The binder, a nanobody, covers a mixed surface on a Tat pathway signal sequence protein from leotiomyceta: a histidine-rich cluster on helices, an adjoining hydrophobic loop patch, a helical aspartate, and a tryptophan-bearing C-terminal tail. All structures and binding outcomes here come from computation, not measurement.

Target sequence: MNDEESLSCGVLNFADFMTPPGNVRYPMVYNLTYTREPTDETNAAWDAMFPTGVGFVKHPEISPELSGIAVFHELHCVNMLRVGYYAALNGNIAEMQHIHDHNKRPDPHHLRHCFDYLRQSLICNADTNLEPVDFELGGVTGWKFERTCRNFDKVKEWAEEWHSWDPAIEQPGRR

Starting nanobody: EVQLVESGGGVVQPGGSLRLSCVASRIIFFMPAMAWYRQTPGNQRDWLATIILMSTRKYADSVKGRFTVSRDNAKNTVYLQMNSLRPEDTALYYCRDEILKYWGQGTLVTVSS

Predicted starting complex, target first:
Amino acid sequence: MNDEESLSCGVLNFADFMTPPGNVRYPMVYNLTYTREPTDETNAAWDAMFPTGVGFVKHPEISPELSGIAVFHELHCVNMLRVGYYAALNGNIAEMQHIHDHNKRPDPHHLRHCFDYLRQSLICNADTNLEPVDFELGGVTGWKFERTCRNFDKVKEWAEEWHSWDPAIEQPGRR
Amino acid sequence: EVQLVESGGGVVQPGGSLRLSCVASRIIFFMPAMAWYRQTPGNQRDWLATIILMSTRKYADSVKGRFTVSRDNAKNTVYLQMNSLRPEDTALYYCRDEILKYWGQGTLVTVSS
Repeated sequence: MNDEESLSCGVLNFADFMTPPGNVRYPMVYNLTYTREPTDETNAAWDAMFPTGVGFVKHPEISPELSGIAVFHELHCVNMLRVGYYAALNGNIAEMQHIHDHNKRPDPHHLRHCFDYLRQSLICNADTNLEPVDFELGGVTGWKFERTCRNFDKVKEWAEEWHSWDPAIEQPGRR
Repeated sequence: EVQLVESGGGVVQPGGSLRLSCVASRIIFFMPAMAWYRQTPGNQRDWLATIILMSTRKYADSVKGRFTVSRDNAKNTVYLQMNSLRPEDTALYYCRDEILKYWGQGTLVTVSS
């Protein structure tokens, strides 16, 4: 059957692929803490974005087997690129490459994984929020504007509820 | 299947130091929560320390101030630095992935003169 719903979809859908996902307004405000080199302080700020269980979950119906929620893998990858960037600036790239299992070079290849993983993740999500051009600056900064987004706080809250972490290790000292 | 491999165990005098390492037998992209345990014959494995993500560290009271857990995410390796070692620290030391629940095979630490 092709009813009013099907016809409405055909008429309205030229613009529907441009509707941003979700319905939460999110202010894009630059924060230097997340851009600085790894220290106890900056690493703690990055860690705080993750739920209990680090985004790994089991749910009887949605994910009966262990799964990672992709946004936390993406955040981890951005953080690893930050670590790699500062290691390169400080001349520490050779030390990052010294982890060998003889015929393999383990660590730089993990960082290379993050480039392609993030590229594909961004394409998959296809964020259609529009960022006005700043003609005095001659470009787009992306800051000082709001996006329409998924509710990240609710995603994190759900991941905390369904985390796969052994309860005994959530607070290791409390066994 | 991924296996965790501990290394760095050995014989050391009381008051000495050792650094244990834990690495996966093949490349693992993400090890978000790693822990160290130890076991003496006839006893349960005792939890010692956990490192979560980049910097969150927790310790059992028995090793606080003497042992330090750390990681090098670039090398996909977790470390246990053991200082001021005592004869009662003699044990088989294991690392564990607390999310995937994999155990290593263990590395022996013997503290004696």

Numbering is sequential along each chain. Mutations always refer to the binder, and each variant is built on and compared with the running best, initially the starting nanobody.

## Variant 1: Ile27Leu/Phe30Tyr

In CDR1, Ile27 grazes target His110, while Phe30 rests against target Val54, Phe56 and His76. Predicted binding is essentially unchanged, so the starting design stays. The binder shifts, Leu27 brushes target Asp107, and Tyr30 loses target Val54. The added hydroxyl appears to offer little.

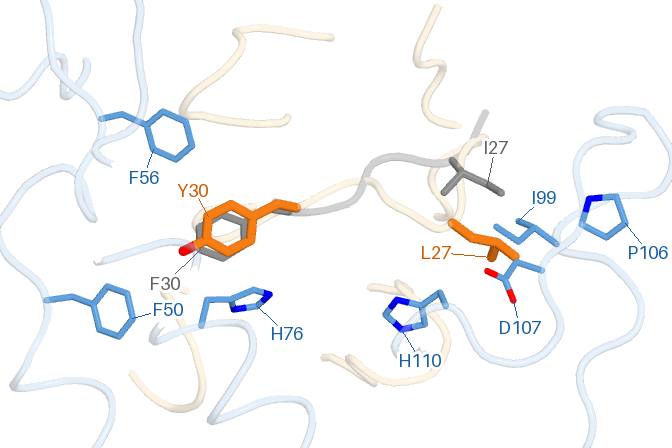
Phe30Tyr and Ile27Leu, with old side chains gray, new ones orange, and target residues including Phe56, His76 and His110 blue. The close-ups each come from a single predicted structure, whose polar contacts are dashed; the text follows the consensus of the predictions, so the two can differ.

## Variant 2: Phe30Ser/Glu98Ser

Serines replace Phe30, on the hydrophobic patch, and CDR3's Glu98, against target Ile169. The predicted effect is neutral, and neither is kept. Ser30 makes no stable contact, but a shifted pose brings binder Trp47 and Thr50 to target Glu170, which may compensate.

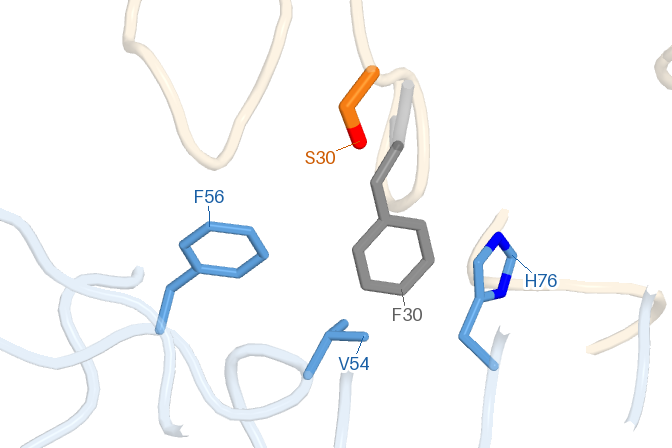
Phe30Ser beside target Val54, Phe56 and His76.

## Variant 3: Phe29Asn/Ile52Leu/Ile99Tyr

Binder Phe29 sits among target His73, His76, Cys77, His113 and Cys114. Binder Ile52 and Ile99 touch target Trp165, the latter also target Phe56. This variant greatly underperforms in silico and is dropped. No reliable complex emerges. Losing the ring from the histidine cluster is one plausible cause.

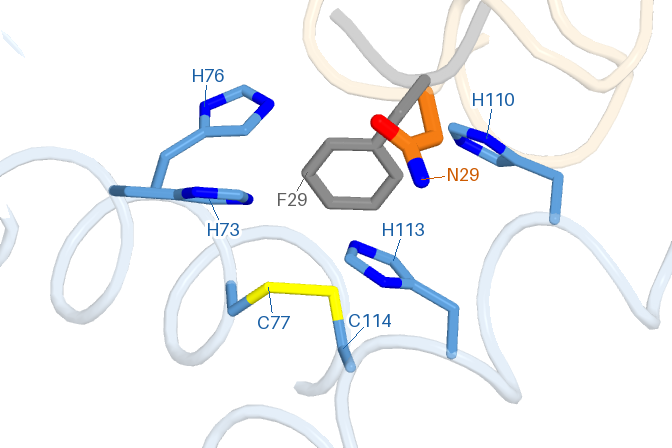
Phe29Asn among target His73, His76, Cys77 and His113.

## Variant 4: Phe30Trp/Lys58Phe

Binder Phe30 touches target Val54, Phe56 and His76, and CDR2's Lys58 lies against target Pro172. The pair is predicted to improve binding and gives the new running best. Trp30 retains the old contacts, adds target Phe50, Phe72 and His73, and hydrogen-bonds to target His76. Phe58 stays on the proline. The indole, with its broader face and NH donor, is a likely contributor, though the mutations are not tested separately.

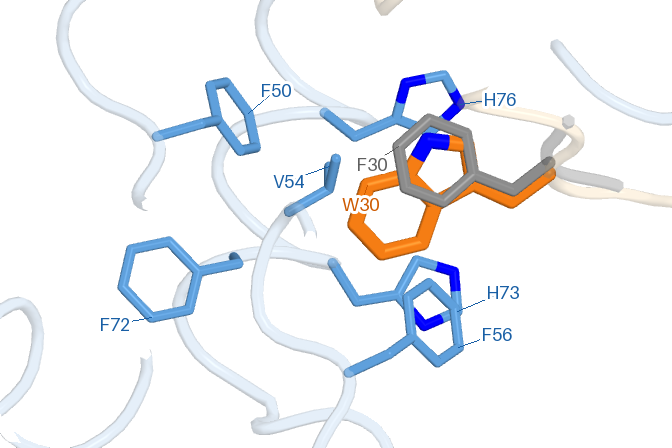
Phe30Trp with target Phe50, Phe72, His73 and His76.

## Variant 5: Ile52Asn/Phe58Ile

Both original residues hold the target's tail, Ile52 at target Trp165 and Phe58 at target Pro172. Predicted binding is far weaker, and the variant is discarded. Its placement is uncertain, but a polar amide may be a poor partner for the tryptophan ring.

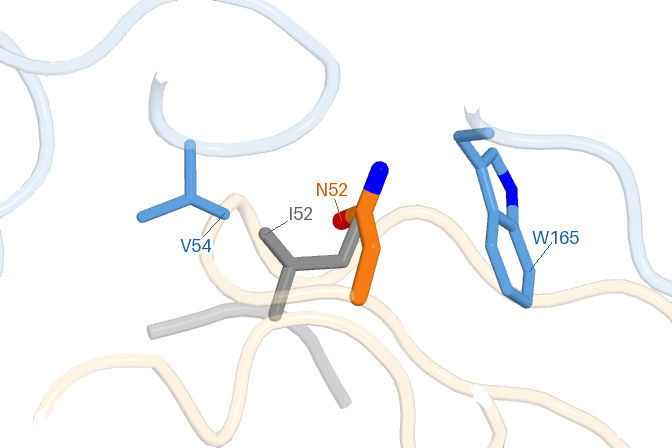
Ile52Asn near target Val54 and Trp165.

## Variant 6: Trp30Ser/Thr56Trp/Arg96Tyr

Binder Trp30 spans the patch and histidines, Thr56 skims target Asp47, and Arg96 has no lasting partner. The predicted effect is negative, so the running best holds. Ser30 keeps only target His76, hydrogen bond included, while Trp56 leans on target Asp47. This suggests that the hydrogen bond cannot substitute for the indole's packing.

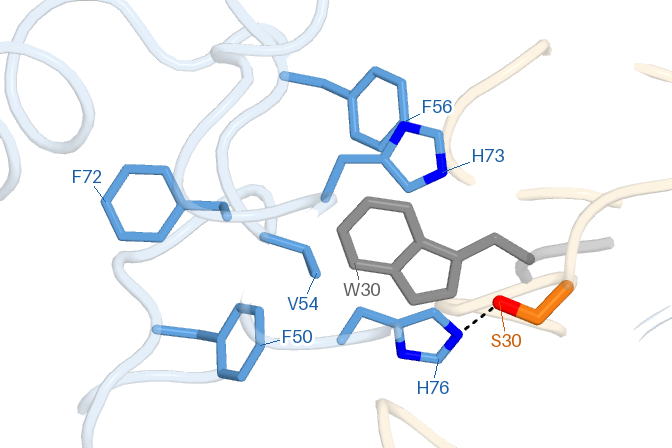
Trp30Ser with target Phe50, Phe56 and His76.

## Variant 7: Phe58Leu/Arg96Lys/Glu98Arg

Binder Phe58 meets target Pro172, Glu98 meets target Ile169, and Arg96 is unengaged. The variant performs comparably in silico and is not kept. Leu58 preserves the proline contact, and Arg98 reaches target Trp165 and forms a salt bridge with target Glu170. A new charge pair need not bring a net gain, perhaps because both partners must shed water.

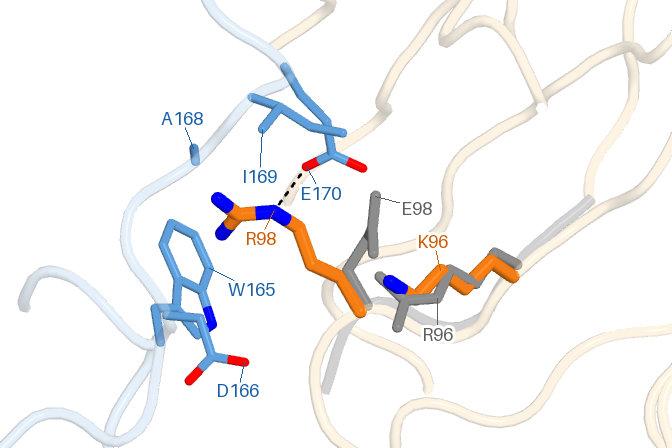
Glu98Arg and Arg96Lys near target Trp165, Ile169 and Glu170.

## Variant 8: Phe29Ile/Ile52Leu/Ile99Arg

Binder Phe29 now touches target His110 and His113, while binder Ile52 and Ile99 share target Trp165. The result is expected to be a much weaker binder and is set aside. Leu52 keeps its contact, but Ile29 disengages and Arg99 retains only target Phe56. Either loss could matter, as could placing a charge on a hydrophobic surface.

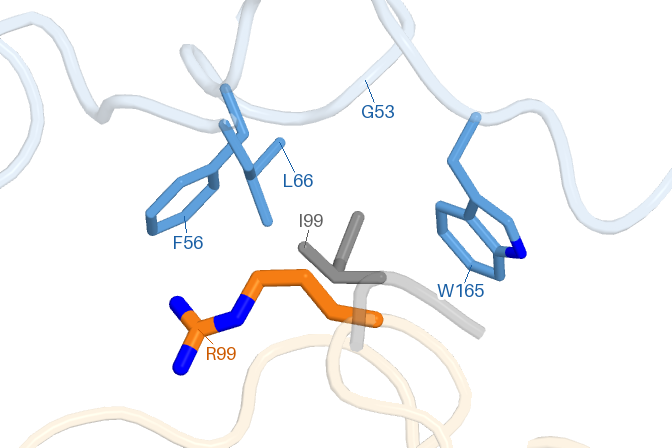
Ile99Arg with target Phe56, Leu66 and Trp165.

## Variant 9: Ile27Leu/Leu53Gly/Tyr59Lys

Binder Ile27 touches target His109, Leu53 nestles among target Asp47, Phe50 and Val54, and Tyr59 makes a backbone hydrogen bond to target Arg175. These mutations are predicted to impair binding severely and are dropped. The complex cannot be modelled confidently. Glycine may both leave a cavity and loosen CDR2.

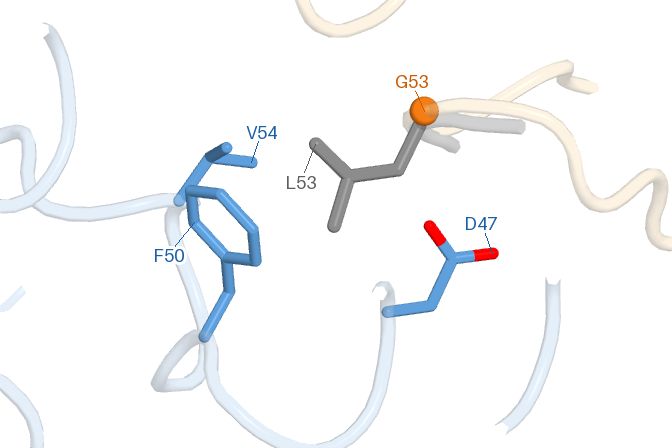
Leu53Gly beside target Asp47, Phe50 and Val54.

## Variant 10: Pro32Lys/Met34Val

In CDR1, Pro32 lies on target Val54 and Phe56, whereas Met34 makes no regular contact. The variant outperforms in silico and becomes the running best. Lys32 lies along target Val54 and His76, and the binder resettles. Its Ile27 gains target Gln97, while Trp30 gains target Met80 but loses target Phe56, His73 and the His76 hydrogen bond. Removing proline may free the loop, although Val34 could also reshape it from within.

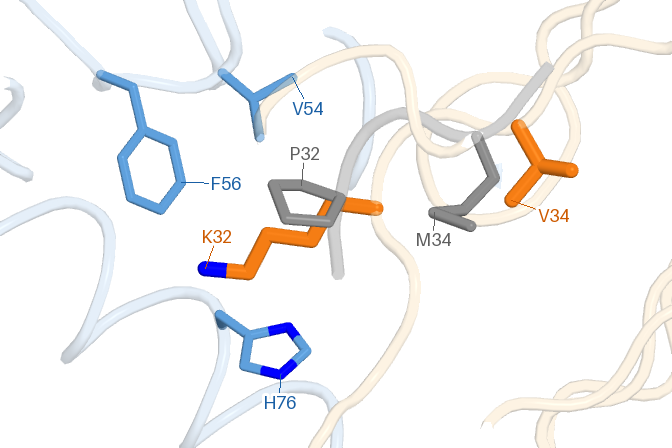
Pro32Lys and Met34Val with target Val54, Phe56 and His76.

## Variant 11: Leu53Ile/Phe58Ser

Binder Leu53 contacts target Asp47, Phe50 and Val54, and Phe58 contacts target Pro172. Predicted binding is weaker, so neither mutation stays. Both new residues keep those partners, though the pose moves and binder Ile27 leaves target Gln97. The contacts do not clearly explain the decline.

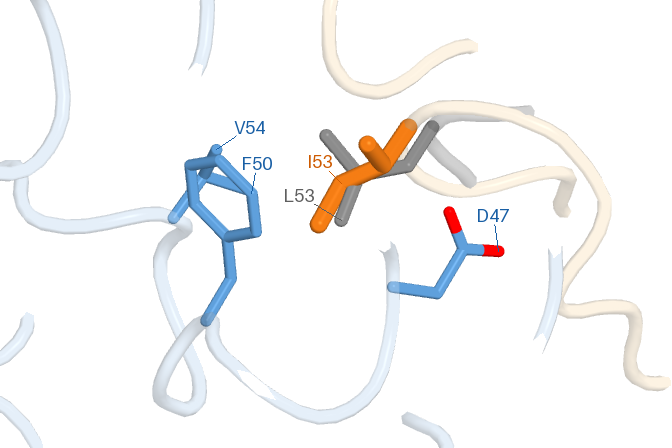
Leu53Ile beside target Asp47, Phe50 and Val54.

## Variant 12: Ile52Val/Ile99Val

Binder Ile52 touches target Trp165, and binder Ile99 touches target Val54 and Phe56. Predicted binding is about level, leaving the running best in place. Val52 still reaches target Trp165 and Val99 target Phe56, so slightly smaller hydrophobic side chains seem sufficient.

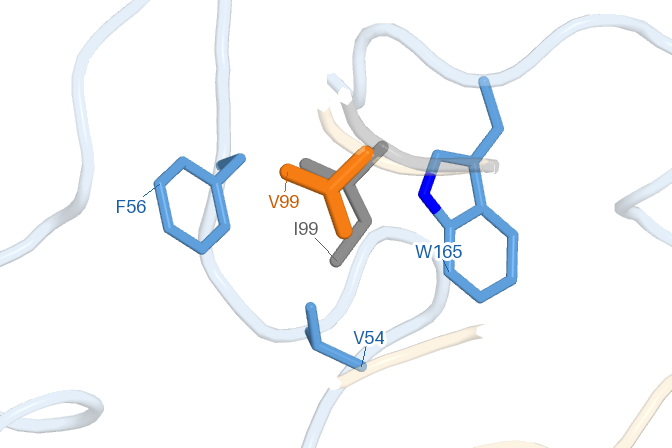
Ile99Val near target Val54, Phe56 and Trp165.

## Variant 13: Ile52Leu/Phe58Asn/Ile99Ser

The same two isoleucines change, together with Phe58 on target Pro172. The predicted effect is strongly negative, and the variant is rejected. Leu52 holds its contact, Asn58 disengages, and Ser99 loses target Val54. Reduced hydrophobic packing probably outweighs a new salt bridge between binder Arg96 and target Asp166.

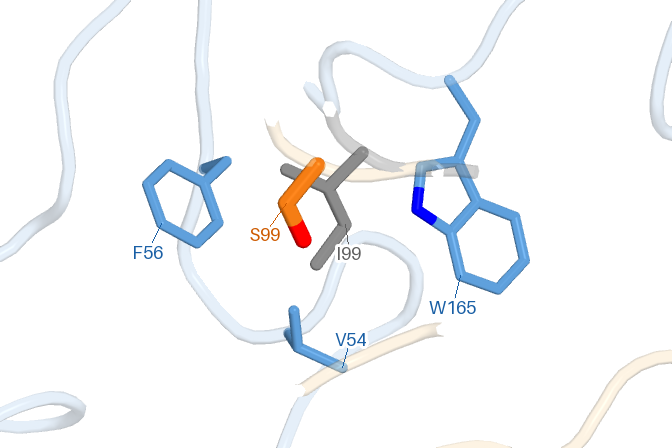
Ile99Ser near target Val54, Phe56 and Trp165.

## Variant 14: Thr50Asn/Ile52Val/Met54Leu

In CDR2, Thr50 has no stable partner, Ile52 meets target Trp165, and Met54 lies across target Asn43 and Asp47. This combination underperforms in silico and is dropped. Leu54 keeps the backbone hydrogen bond to the aspartate but loses the packing, and the shifted binder releases target Gln97, Asp107 and Pro172. Since Val52 is tolerated in variant 12, the other two mutations are likelier causes.

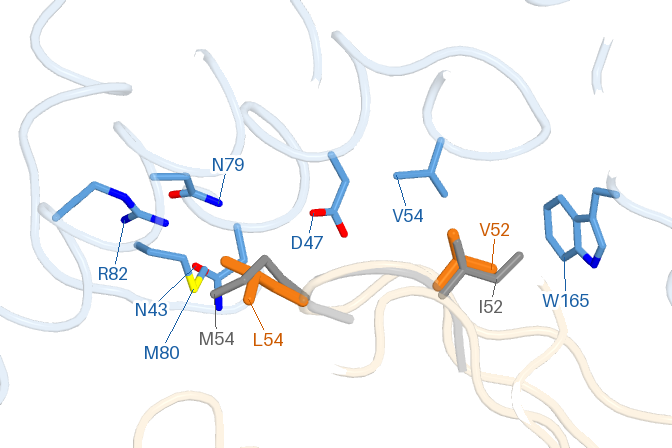
Met54Leu and Ile52Val with target Asn43, Asp47 and Trp165.

## Variant 15: Ile27Pro/Leu53Asp/Thr56Ile

Binder Ile27 touches target Gln97, Ile99 and Asp107, with a backbone hydrogen bond to the last. Binder Leu53 adjoins target Asp47, to which binder Thr56 hydrogen-bonds. Far weaker binding is predicted, and nothing is kept. With no dependable pose, only general chemistry suggests why: proline lacks a backbone NH, aspartate may repel aspartate, and isoleucine has no hydroxyl.

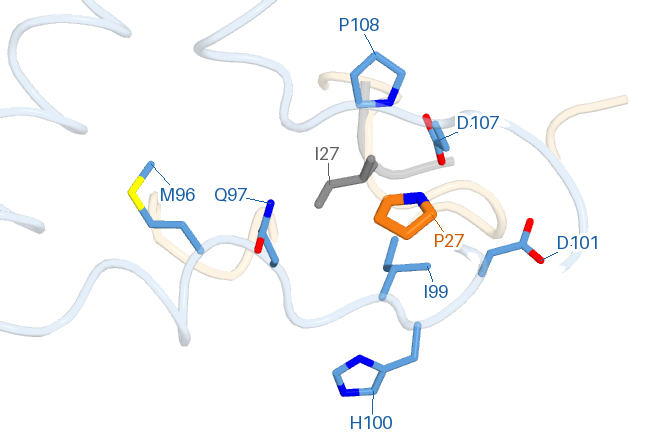
Ile27Pro, laid onto the earlier design's pose, near target Gln97, Ile99 and Asp107.

## Variant 16: Lys32Leu/Ala33Leu/Ser55Ala

Binder Lys32 touches target Val54 and His76, Ala33 touches target Trp165, and Ser55 has a backbone hydrogen bond to target Asp47. The variant is expected to be a stronger binder and takes over as the running best. Leu32 keeps both partners, Leu33 bridges target Val54 and Trp165, and Ala55 adds target Asn43 while retaining its bond. A shift also brings framework Tyr37 onto target Ala168 and Ile169. Fuller hydrophobic coverage plausibly helps, but no single mutation can be credited.

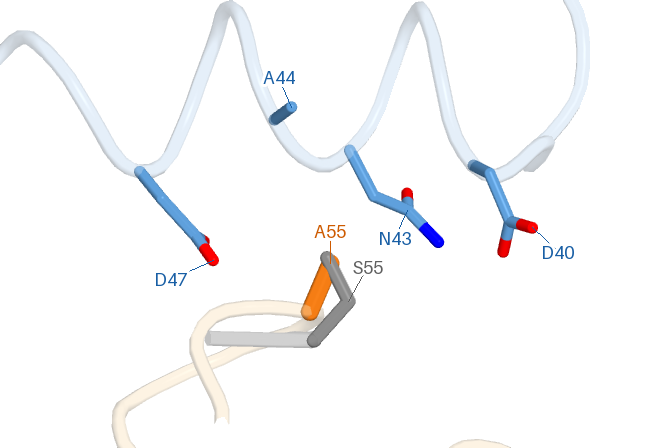
Ser55Ala beside target Asn43, Ala44 and Asp47.

## Variant 17: Leu53Phe/Ile99Phe

Binder Leu53 sits against target Asp47, Phe50 and Val54, and binder Ile99 against target Phe56. The pair is predicted to impair binding greatly and is discarded. No convincing pose is found. One or both rings may be too bulky, despite being hydrophobic.

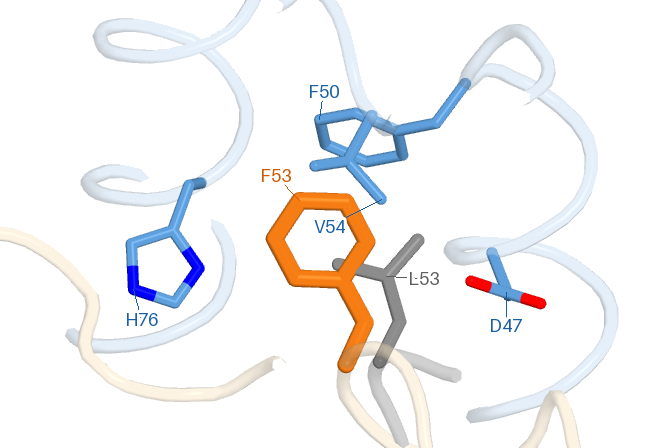
Leu53Phe with target Asp47, Phe50, Val54 and His76.

## What the predictions favor

The best design overall is variant 16, carrying Phe30Trp/Pro32Leu/Ala33Leu/Met34Val/Ser55Ala/Lys58Phe. Its complex is confidently modelled, and its predicted binding is far stronger than the starting nanobody's.

Final sequence: EVQLVESGGGVVQPGGSLRLSCVASRIIFWMLLVAWYRQTPGNQRDWLATIILMATRFYADSVKGRFTVSRDNAKNTVYLQMNSLRPEDTALYYCRDEILKYWGQGTLVTVSS

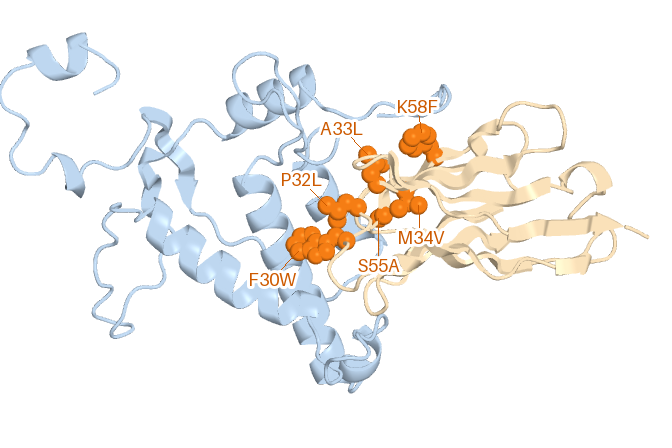
The final complex, with the target pale blue, the binder pale orange, and side chains that differ from the start as orange spheres.

The predictions favor a large aromatic at binder position 30, where tryptophan ends up in the histidine cluster, hydrogen-bonded to target His110. They favor aliphatic side chains at binder positions 32, 33, 52, 53 and 99, covering target Phe50, Val54, Phe56 and Trp165. Binder residues 54 to 56 anchor target Asp47 through backbone hydrogen bonds and the Thr56 hydroxyl. The target's tail is held by binder Tyr37, Trp47 and a preferably hydrophobic residue 58, with polar support that includes a salt bridge from binder Lys101 to target Asp166.

The cautions come from combined mutations and are tentative at any one position. The predictions disfavor replacing binder Phe29, although it has no steady contact in the final complex. They also argue against polar residues at binder positions 52, 58 and 99, aromatic rings at 99, and departures from leucine at 53.